The binder covers a largely helical patch on an Asp23/Gls24 family envelope stress response protein from Bacillaceae. Exposed methionines, isoleucines and other hydrophobic side chains lie among acidic residues here, and a loop carrying positive charge borders one end.

Target sequence: MKVIVKILEDGHLYMSEQIVLDLCEHVLEEMKPKLQLLPLLKDQVKTWIRKDFKNGIEISIHDNQLHILAKVSILNGECLPTLIQTFQSLVISELEEMTGFKVGSIDVKVEAVHFQS

Starting minibinder, 85 residues: NNLIKPSQIKNFNDQAIFVMQRIEQGYSPREILEILAENGFIAEEDIDGYEEFLEEEGIEEEDEEERAELLIHYLTKLYFRRRRR

The two are predicted to dock like this:
């Protein structure tokens, strides 16, 4: 289990990286088909949890703030700034509530465009 | 060991820490879910729901390293199911 560490006056606060990954997955699932995480998840939950699958979410902590990078594909014809702002707002509000960690940035890297079939 | 007690769980992250610590001590997922339900963090029916979750996801084999992550993933899904958008 990978953990994220926040430094406090009287010790350290730990958080499972899995919480951040699951939250991002949840938000992206709510936004489908407009945004999709890359690489596309073709396997079951067990693949998502195991370390041998590299998802498109990168998490770091700097100055006791979370920094998240999400690599996504956008549906052709969508308004990119609007979708990105929606994703950022949802992730920030939910993550701070779930964990008490402050979010310093959420960067979204659009690496592909997909089409609705 | 400074184990988090059920009475000290204040947010979802504390719940995840509780899970990680109890798995390390050899508690089964069912035992952990029972404690969480007794303390009001999940519903009683969610105790049995873990077996259904594993079956739906096609998880036949679960090793010790995966056990905490799977349980936390299940609890996260319960967390979002209870919230309205």
């Amino acid at each position: 289990m990978k953990v994220i560490v926040k430094i406090l006056e009287d010790g350290h606060l730990y958080m499972s990286e899995q919480i951040v990954l699951d939250l991002c997955e949840h938000v992206l699932e709510e936004m489908k088909p407009k945004l999709q995480l890359l690489p596309l998840l073709k396997d079951q939950v067990k693949t998502w949890i195991r370390k041998d699958f590299k998802n498109g979410i990168e998490i770091s902590i700097h100055d006791n703030q979370l920094h998240i990078l999400a690599k996504v594909s956008i549906l052709n014809g969508e308004c990119l700034p609007t979708l990105i702002q929606t994703f950022q707002s949802l992730v920030i509000s939910e993550l701070e509530e779930m964990t008490g960690f402050k979010v310093g940035s959420i960067d979204v890297k659009v690496e592909a465009v997909h089409f609705q079939s | 060991n400074n184990l988090i007690k059920p009475s000290q769980i204040k947010n979802f992250n504390d719940q995840a820490i509780f899970v990680m610590q109890r798995i390390e001590q050899g508690y089964s997922p069912r035992e952990i879910l029972e404690i969480l339900a007794e303390n009001g963090f999940i519903a009683e029916e969610d105790i049995d729901g873990y077996e259904e979750f594993l079956e739906e996801e096609g998880i036949e084999e679960e090793d010790e390293e995966e056990r905490a992550e799977l349980l936390i993933h299940y609890l996260t899904k319960l967390y979002f199911r209870r919230r309205r958008r």

The binder's first helix sits against target Ile19, Met98 and Thr99, while its fourth helix runs from target Arg50, past Asp22, to Glu94 and Glu97. All structures are computed, and every statement about binding is a prediction from a modeled interface, not a measurement. Each candidate is made from the parent sequence, the best design so far, and its mutations carry forward only if it improves on that parent.

With binder His73 to Val, predicted binding comes out weaker than for the parent sequence. The histidine, in the fourth helix, hydrogen-bonds to target Asp22 and rests against Val45 and Ile49. Valine is shorter and has no polar side-chain atoms, so losing that bond is a likely cause, although the candidate cannot be placed reliably on the target.

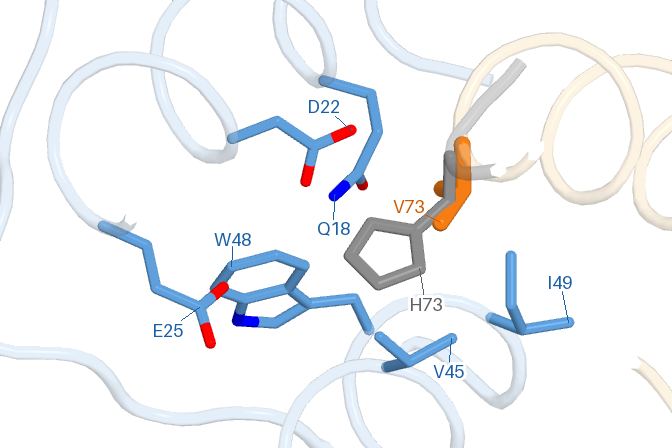
His73 to Val, with the old side chain in gray, the new one in orange, and target residues including Asp22, Val45 and Ile49 in blue. Here and below, any dashes link polar atoms that lie close in one sampled model; only those that persist from model to model count as bonds in the text.

Following Ala16 to Glu and Phe53 to Ile, the binder's predicted affinity decreases sharply. Ala16 in the first helix meets target Ile19, while Phe53 in the third only grazes target Val45. A carboxylate beside hydrophobic Ile19 could be costly, but no dependable complex emerges and the two effects cannot be separated.

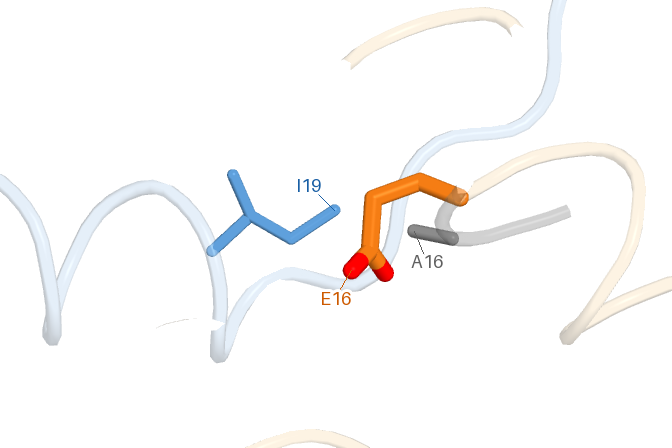
Ala16 to Glu beside target Ile19.

The modeled grip of the Asn13 to Gln candidate loosens greatly. In the first helix, Asn13 nestles among target Met15, Ile19 and Thr99, hydrogen-bonds to the backbone of Tyr14, and pairs its own backbone with that of Met98. Glutamine carries the same amide one carbon farther out. Its placement is uncertain, but the result suggests a site fitted to the shorter reach.

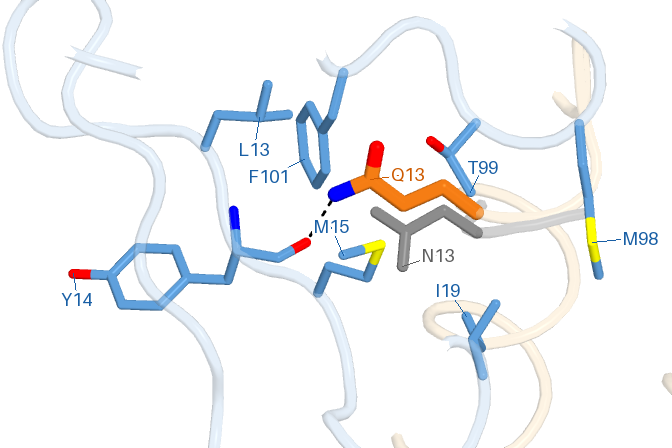
Asn13 to Gln among target Tyr14, Met15, Ile19, Met98 and Thr99.

With Arg83 to Leu, computed binding comes out much weaker than for the parent sequence. Near the end of the fourth helix, Arg83 forms salt bridges with target Glu94 and Glu97. Leucine offers this acidic pair no charge, which may be why the candidate finds no convincing position.

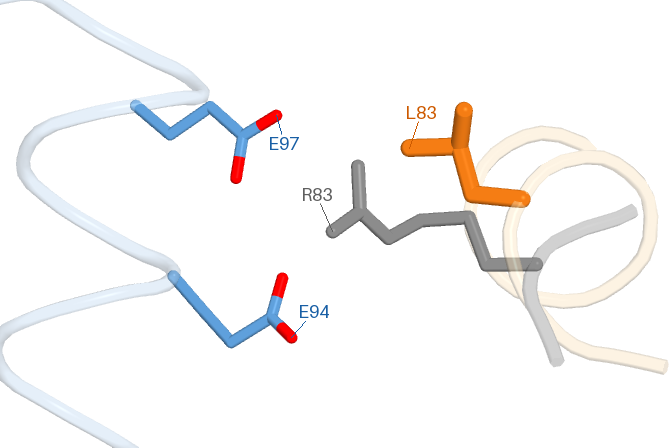
Arg83 to Leu opposite target Glu94 and Glu97.

Expected affinity after Thr76 to His and Arg85 to Thr falls steeply, and the binding arrangement becomes unclear. Thr76 lies in the fourth helix against target Asp22, whereas the binder's terminal Arg85 has no lasting contact. Crowding by the larger ring at 76 is plausible, though neither mutation is tested alone.

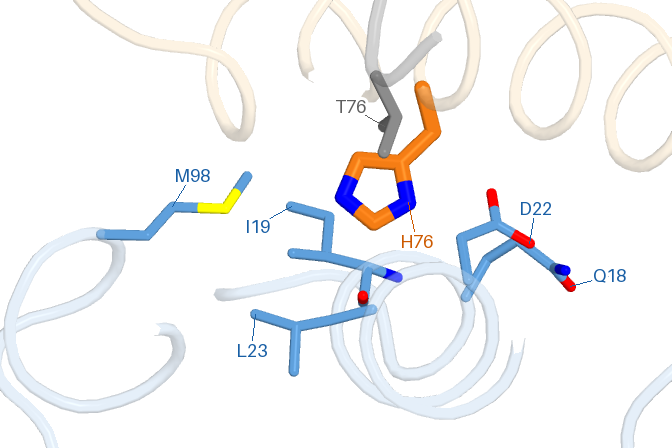
Thr76 to His near target Ile19, Asp22 and Leu23.

For the Glu66 to Asp candidate, the predicted grip on the target loosens. Glu66, early in the fourth helix, makes a salt bridge with target Arg50. Aspartate keeps the charge but is one carbon shorter, so it may fall short of the arginine. There is no trustworthy structure to confirm this.

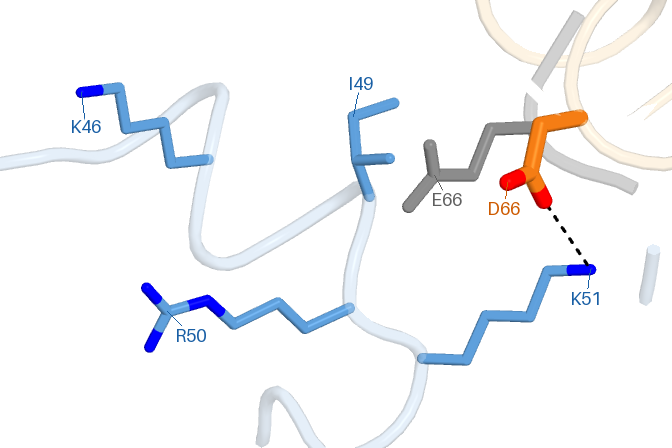
Glu66 to Asp near target Lys46, Ile49, Arg50 and Lys51.

With Glu66 to Gln and Phe80 to Tyr, binding is predicted to be far weaker than for the parent sequence. Glutamine removes the charge that pairs with target Arg50. Tyrosine adds a hydroxyl to a fourth-helix ring lodged against target Leu23, His26 and Met98. Either could hurt, and the new contacts remain unresolved.

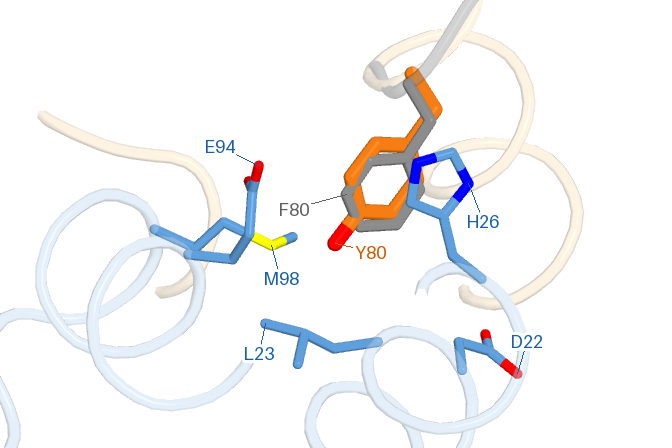
Phe80 to Tyr beside target Leu23, His26 and Met98.

Modeled affinity following Phe12 to Tyr and Glu69 to His decreases. Phe12 in the first helix covers target Ile19 and Met98, and Glu69 in the fourth leans on target Met1 and Ile49. A hydroxyl may suit the first spot poorly, or a rigid ring the second, but the complex is too uncertain to tell.

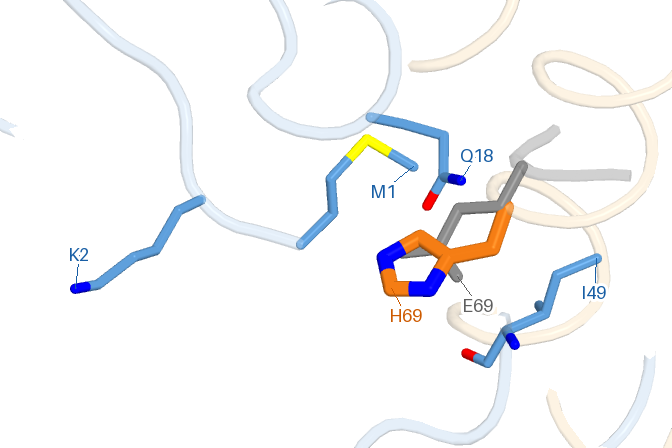
Glu69 to His near target Met1, Gln18 and Ile49.

The computed grip of the candidate combining His73 to Lys with Thr76 to Tyr slackens markedly. Both original residues touch target Asp22. Lysine could in principle pair with that acid, but it lacks histidine's flat ring, and tyrosine needs much more room than threonine. With no settled placement, poor fit remains an inference.

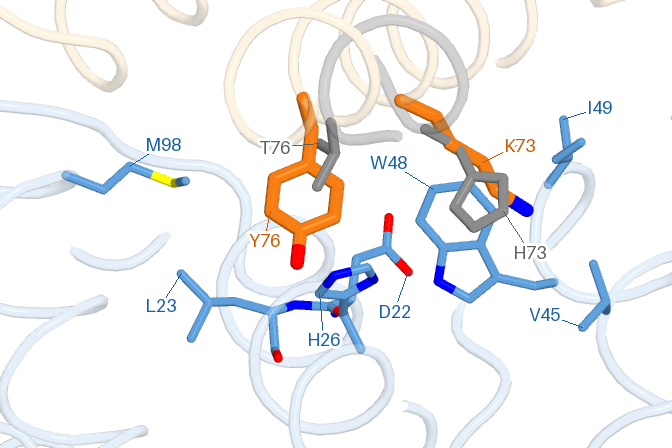
His73 to Lys and Thr76 to Tyr around target Asp22, Leu23, Val45 and Ile49.

With His73 to Tyr and Thr76 to Arg, predicted binding comes out weaker than for the parent sequence. The binder now sits differently. Tyr73 hydrogen-bonds to target Glu25 and touches Leu41 and Trp48, while Arg76 lies along target Gln18 and Asp22. These contacts apparently do not make up for the original arrangement, with its histidine bond to Asp22.

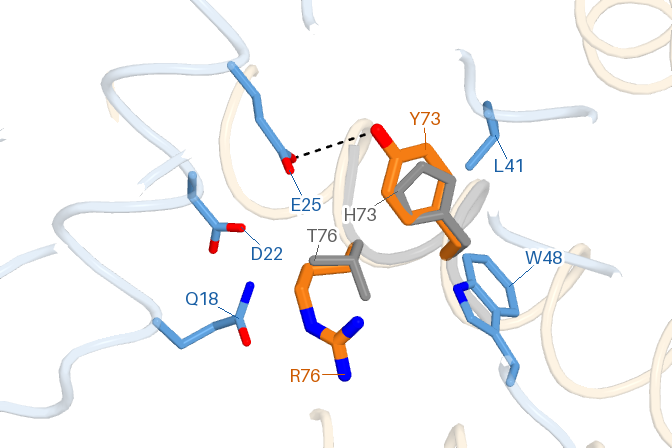
His73 to Tyr and Thr76 to Arg, with the old binder overlaid on the new pose, near target Gln18, Asp22, Glu25, Leu41 and Trp48.

After Phe80 to Met, expected affinity decreases. Methionine still reaches target Leu23 and His26, but trades Met98 for Glu94. The binder gains packing against target Glu30 and Glu97, yet its Asn11 loses a hydrogen bond to the backbone of target Thr99, and its Asn13 leaves target Ile19. The flexible side chain may seat the binder less firmly.

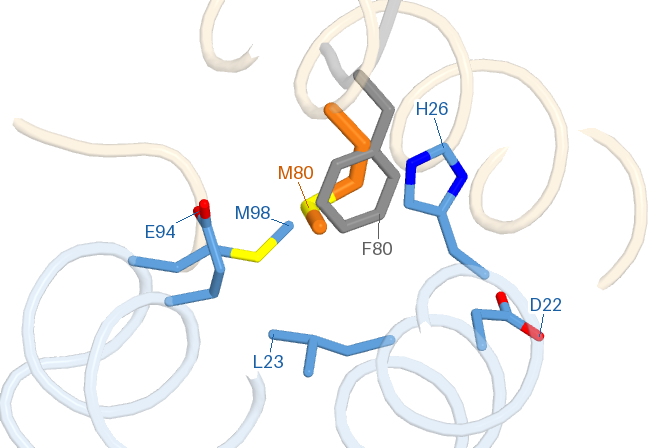
Phe80 to Met among target Leu23, His26, Glu94 and Met98.

The predicted hold of the His73 to Asn candidate loosens severely, leaving no well-defined complex. Asparagine can donate a hydrogen bond, but may be too small to engage target Asp22 while also covering Val45 and Ile49. Taken with the valine result, this suggests that the position needs histidine's shape as well as its polarity.

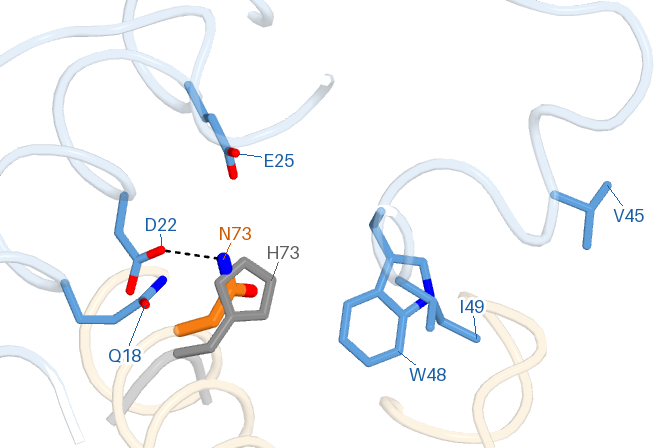
His73 to Asn beside target Asp22, Val45 and Ile49.

With Met20 to Arg, modeled binding comes out weaker than for the parent sequence. Met20, in the first helix, makes a hydrophobic contact with target Met1. Arginine gives this up and merely brushes target Ser16, and the backbone bond between binder Asn13 and target Met98 disappears. A new contact from binder Arg84 to target His26 seems insufficient compensation.

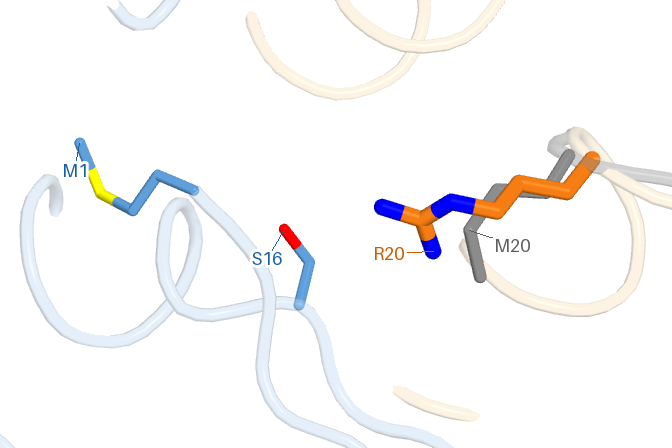
Met20 to Arg near target Met1 and Ser16.

Following Glu69 to Arg, predicted affinity increases relative to the parent sequence. Arginine retains the contacts with target Met1 and Ile49, adds Gln18, and hydrogen-bonds to the backbone of Trp48. Its advantage probably lies in a long nonpolar stem with a tip that donates hydrogen bonds, as glutamate cannot. Binder Glu57 and Glu60 also gain backbone hydrogen bonds with target Lys46 and Arg50, although Glu57 leaves target Val45 and approaches the like-charged Asp43. Arg69 carries forward.

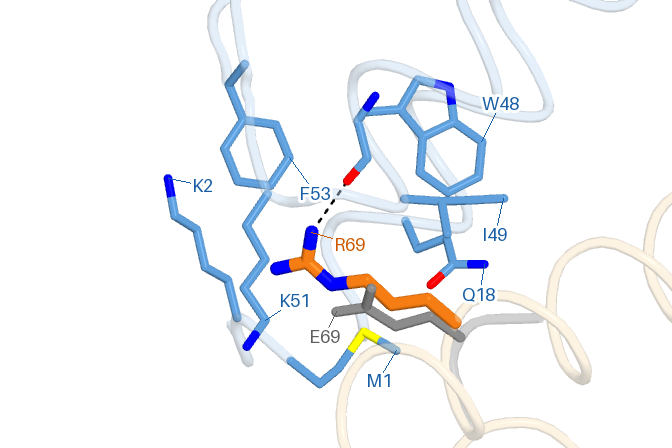
Glu69 to Arg among target Met1, Gln18, Trp48 and Ile49.

The computed grip of the candidate with Ala68 to Met and Leu70 to Ile tightens. Both lie in the fourth helix. Position 68 still only skims target Met1, and position 70 still rests on target Ile49. Meanwhile, binder Ile59 parts from target Lys46, and binder Glu60 loses its bond to target Arg50. The contacts do not explain the gain, and neither mutation can be credited alone. Both join the parent sequence.

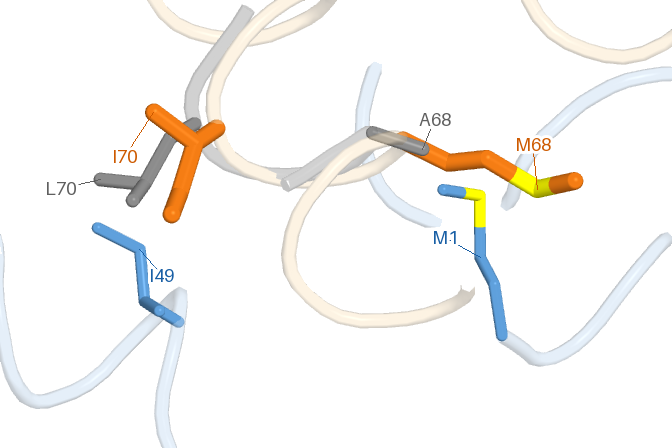
Leu70 to Ile and Ala68 to Met with target Ile49 and Met1.

With Phe12 to Tyr and Asp63 to Arg, expected binding comes out far weaker than for this new parent. Tyr12 stays against target Ile19 and Met98 but loses the backbone bond to Met98. In a binder loop, the salt bridge from Asp63 to target Lys51 gives way to an arginine near target Arg50, where repulsion is likely. Both candidates containing Tyr12 fall behind, but each has a second mutation that could be responsible.

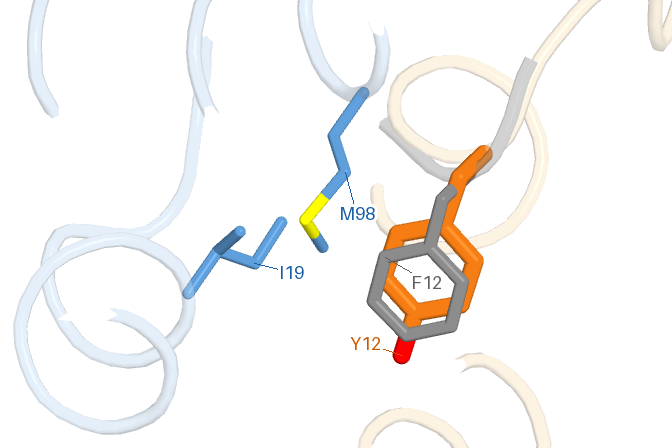
Phe12 to Tyr against target Ile19 and Met98.

Predicted affinity after Arg69 to Leu drops substantially. In the current parent, Arg69 touches target Met1, Gln18, Ile49 and Lys51 and hydrogen-bonds to the backbone of Ile49. Leucine preserves most of this packing but loses Lys51 and the bond, and some contacts around the binder's first helix lapse too. This points to a real contribution from arginine's polar tip.

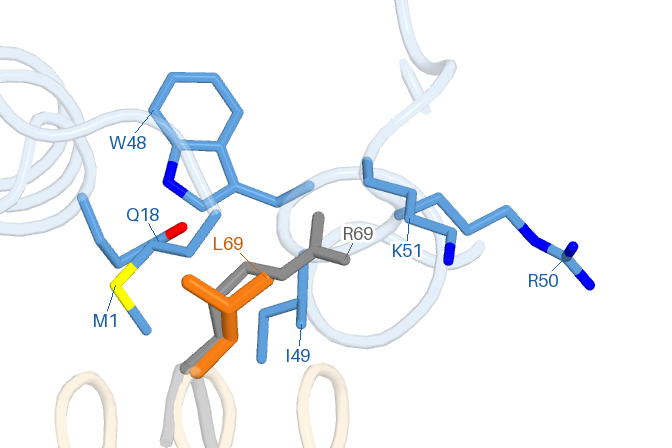
Arg69 to Leu near target Met1, Gln18, Ile49 and Lys51.

The modeled grip of the Phe80 to Leu candidate tightens. Leucine touches target Leu23, His26, Glu94 and Met98, just as phenylalanine does in the parent sequence, while binder Tyr79 loses a hydrogen bond to target Glu94. The contacts alone give no reason for the improvement, though a compact, branched side chain may fit more comfortably than a ring or an unbranched methionine. Leu80 is kept.

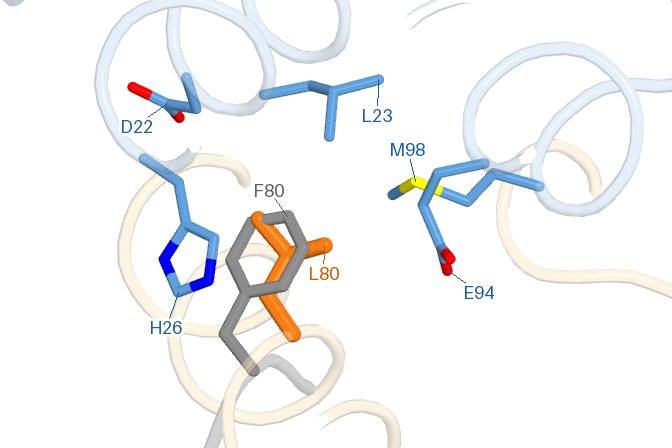
Phe80 to Leu among target Leu23, His26, Glu94 and Met98.

With Leu80 to Ala and Arg84 to Gln, predicted binding comes out much weaker than for the parent sequence. Alanine reaches only target His26. Gln84 hydrogen-bonds to target Glu30, which the arginine scarcely met, and the first helix gains some packing, but binder Asn11 and Phe12 lose interactions around target Met98. An underfilled site at 80 is the likeliest cause, although the pairing leaves this unproven.

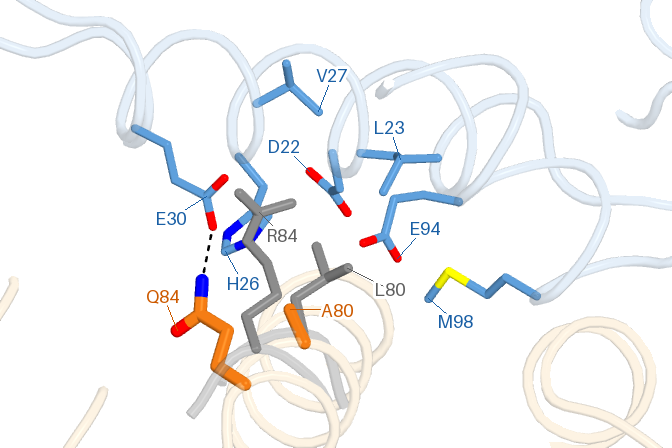
Leu80 to Ala and Arg84 to Gln near target Leu23, His26, Glu30 and Met98.

The best design overall carries Ala68 to Met, Glu69 to Arg, Leu70 to Ile and Phe80 to Leu, all in the fourth helix. It is predicted to bind far better than the starting design, and its interface is modeled with confidence.

Final sequence: NNLIKPSQIKNFNDQAIFVMQRIEQGYSPREILEILAENGFIAEEDIDGYEEFLEEEGIEEEDEEERMRILIHYLTKLYLRRRRR

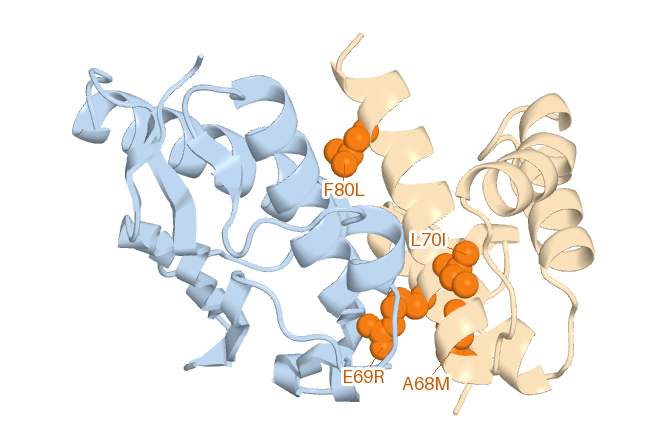
The final complex, with the target in pale blue, the binder in pale orange, and side chains that differ from the start as orange spheres.

For this target, the predictions favor a binder whose fourth helix matches the changing chemistry along its path. At the target's basic loop, they favor Glu66 reaching target Arg50, and a long hydrogen-bond donor, Arg69, reaching the backbone around target Ile49. Hydrophobic Met68 and Ile70, favored as a pair, rest on target Met1 and Ile49 in the final model. In the middle, His73 and a small Thr76 meet target Asp22. Farther along, leucine is the best residue tried at 80 for covering target Leu23, His26 and Met98, and positively charged Arg83 pairs with target Glu94 and Glu97.

Around the first helix, the favored design keeps Asn11, aromatic Phe12 and the short amide of Asn13 close to target Met98, with hydrophobic Met20 against target Met1. The predictions argue against lengthening Asn13, shortening Glu66, replacing His73, putting arginine at 20, or exchanging the arginines at 69 and 83 for leucine. Less certainly, because the evidence comes from paired mutations, they also discourage tyrosine at 12 or 80, an acid at 16, positive charge at 63, bulk at 76 and a very small side chain at 80.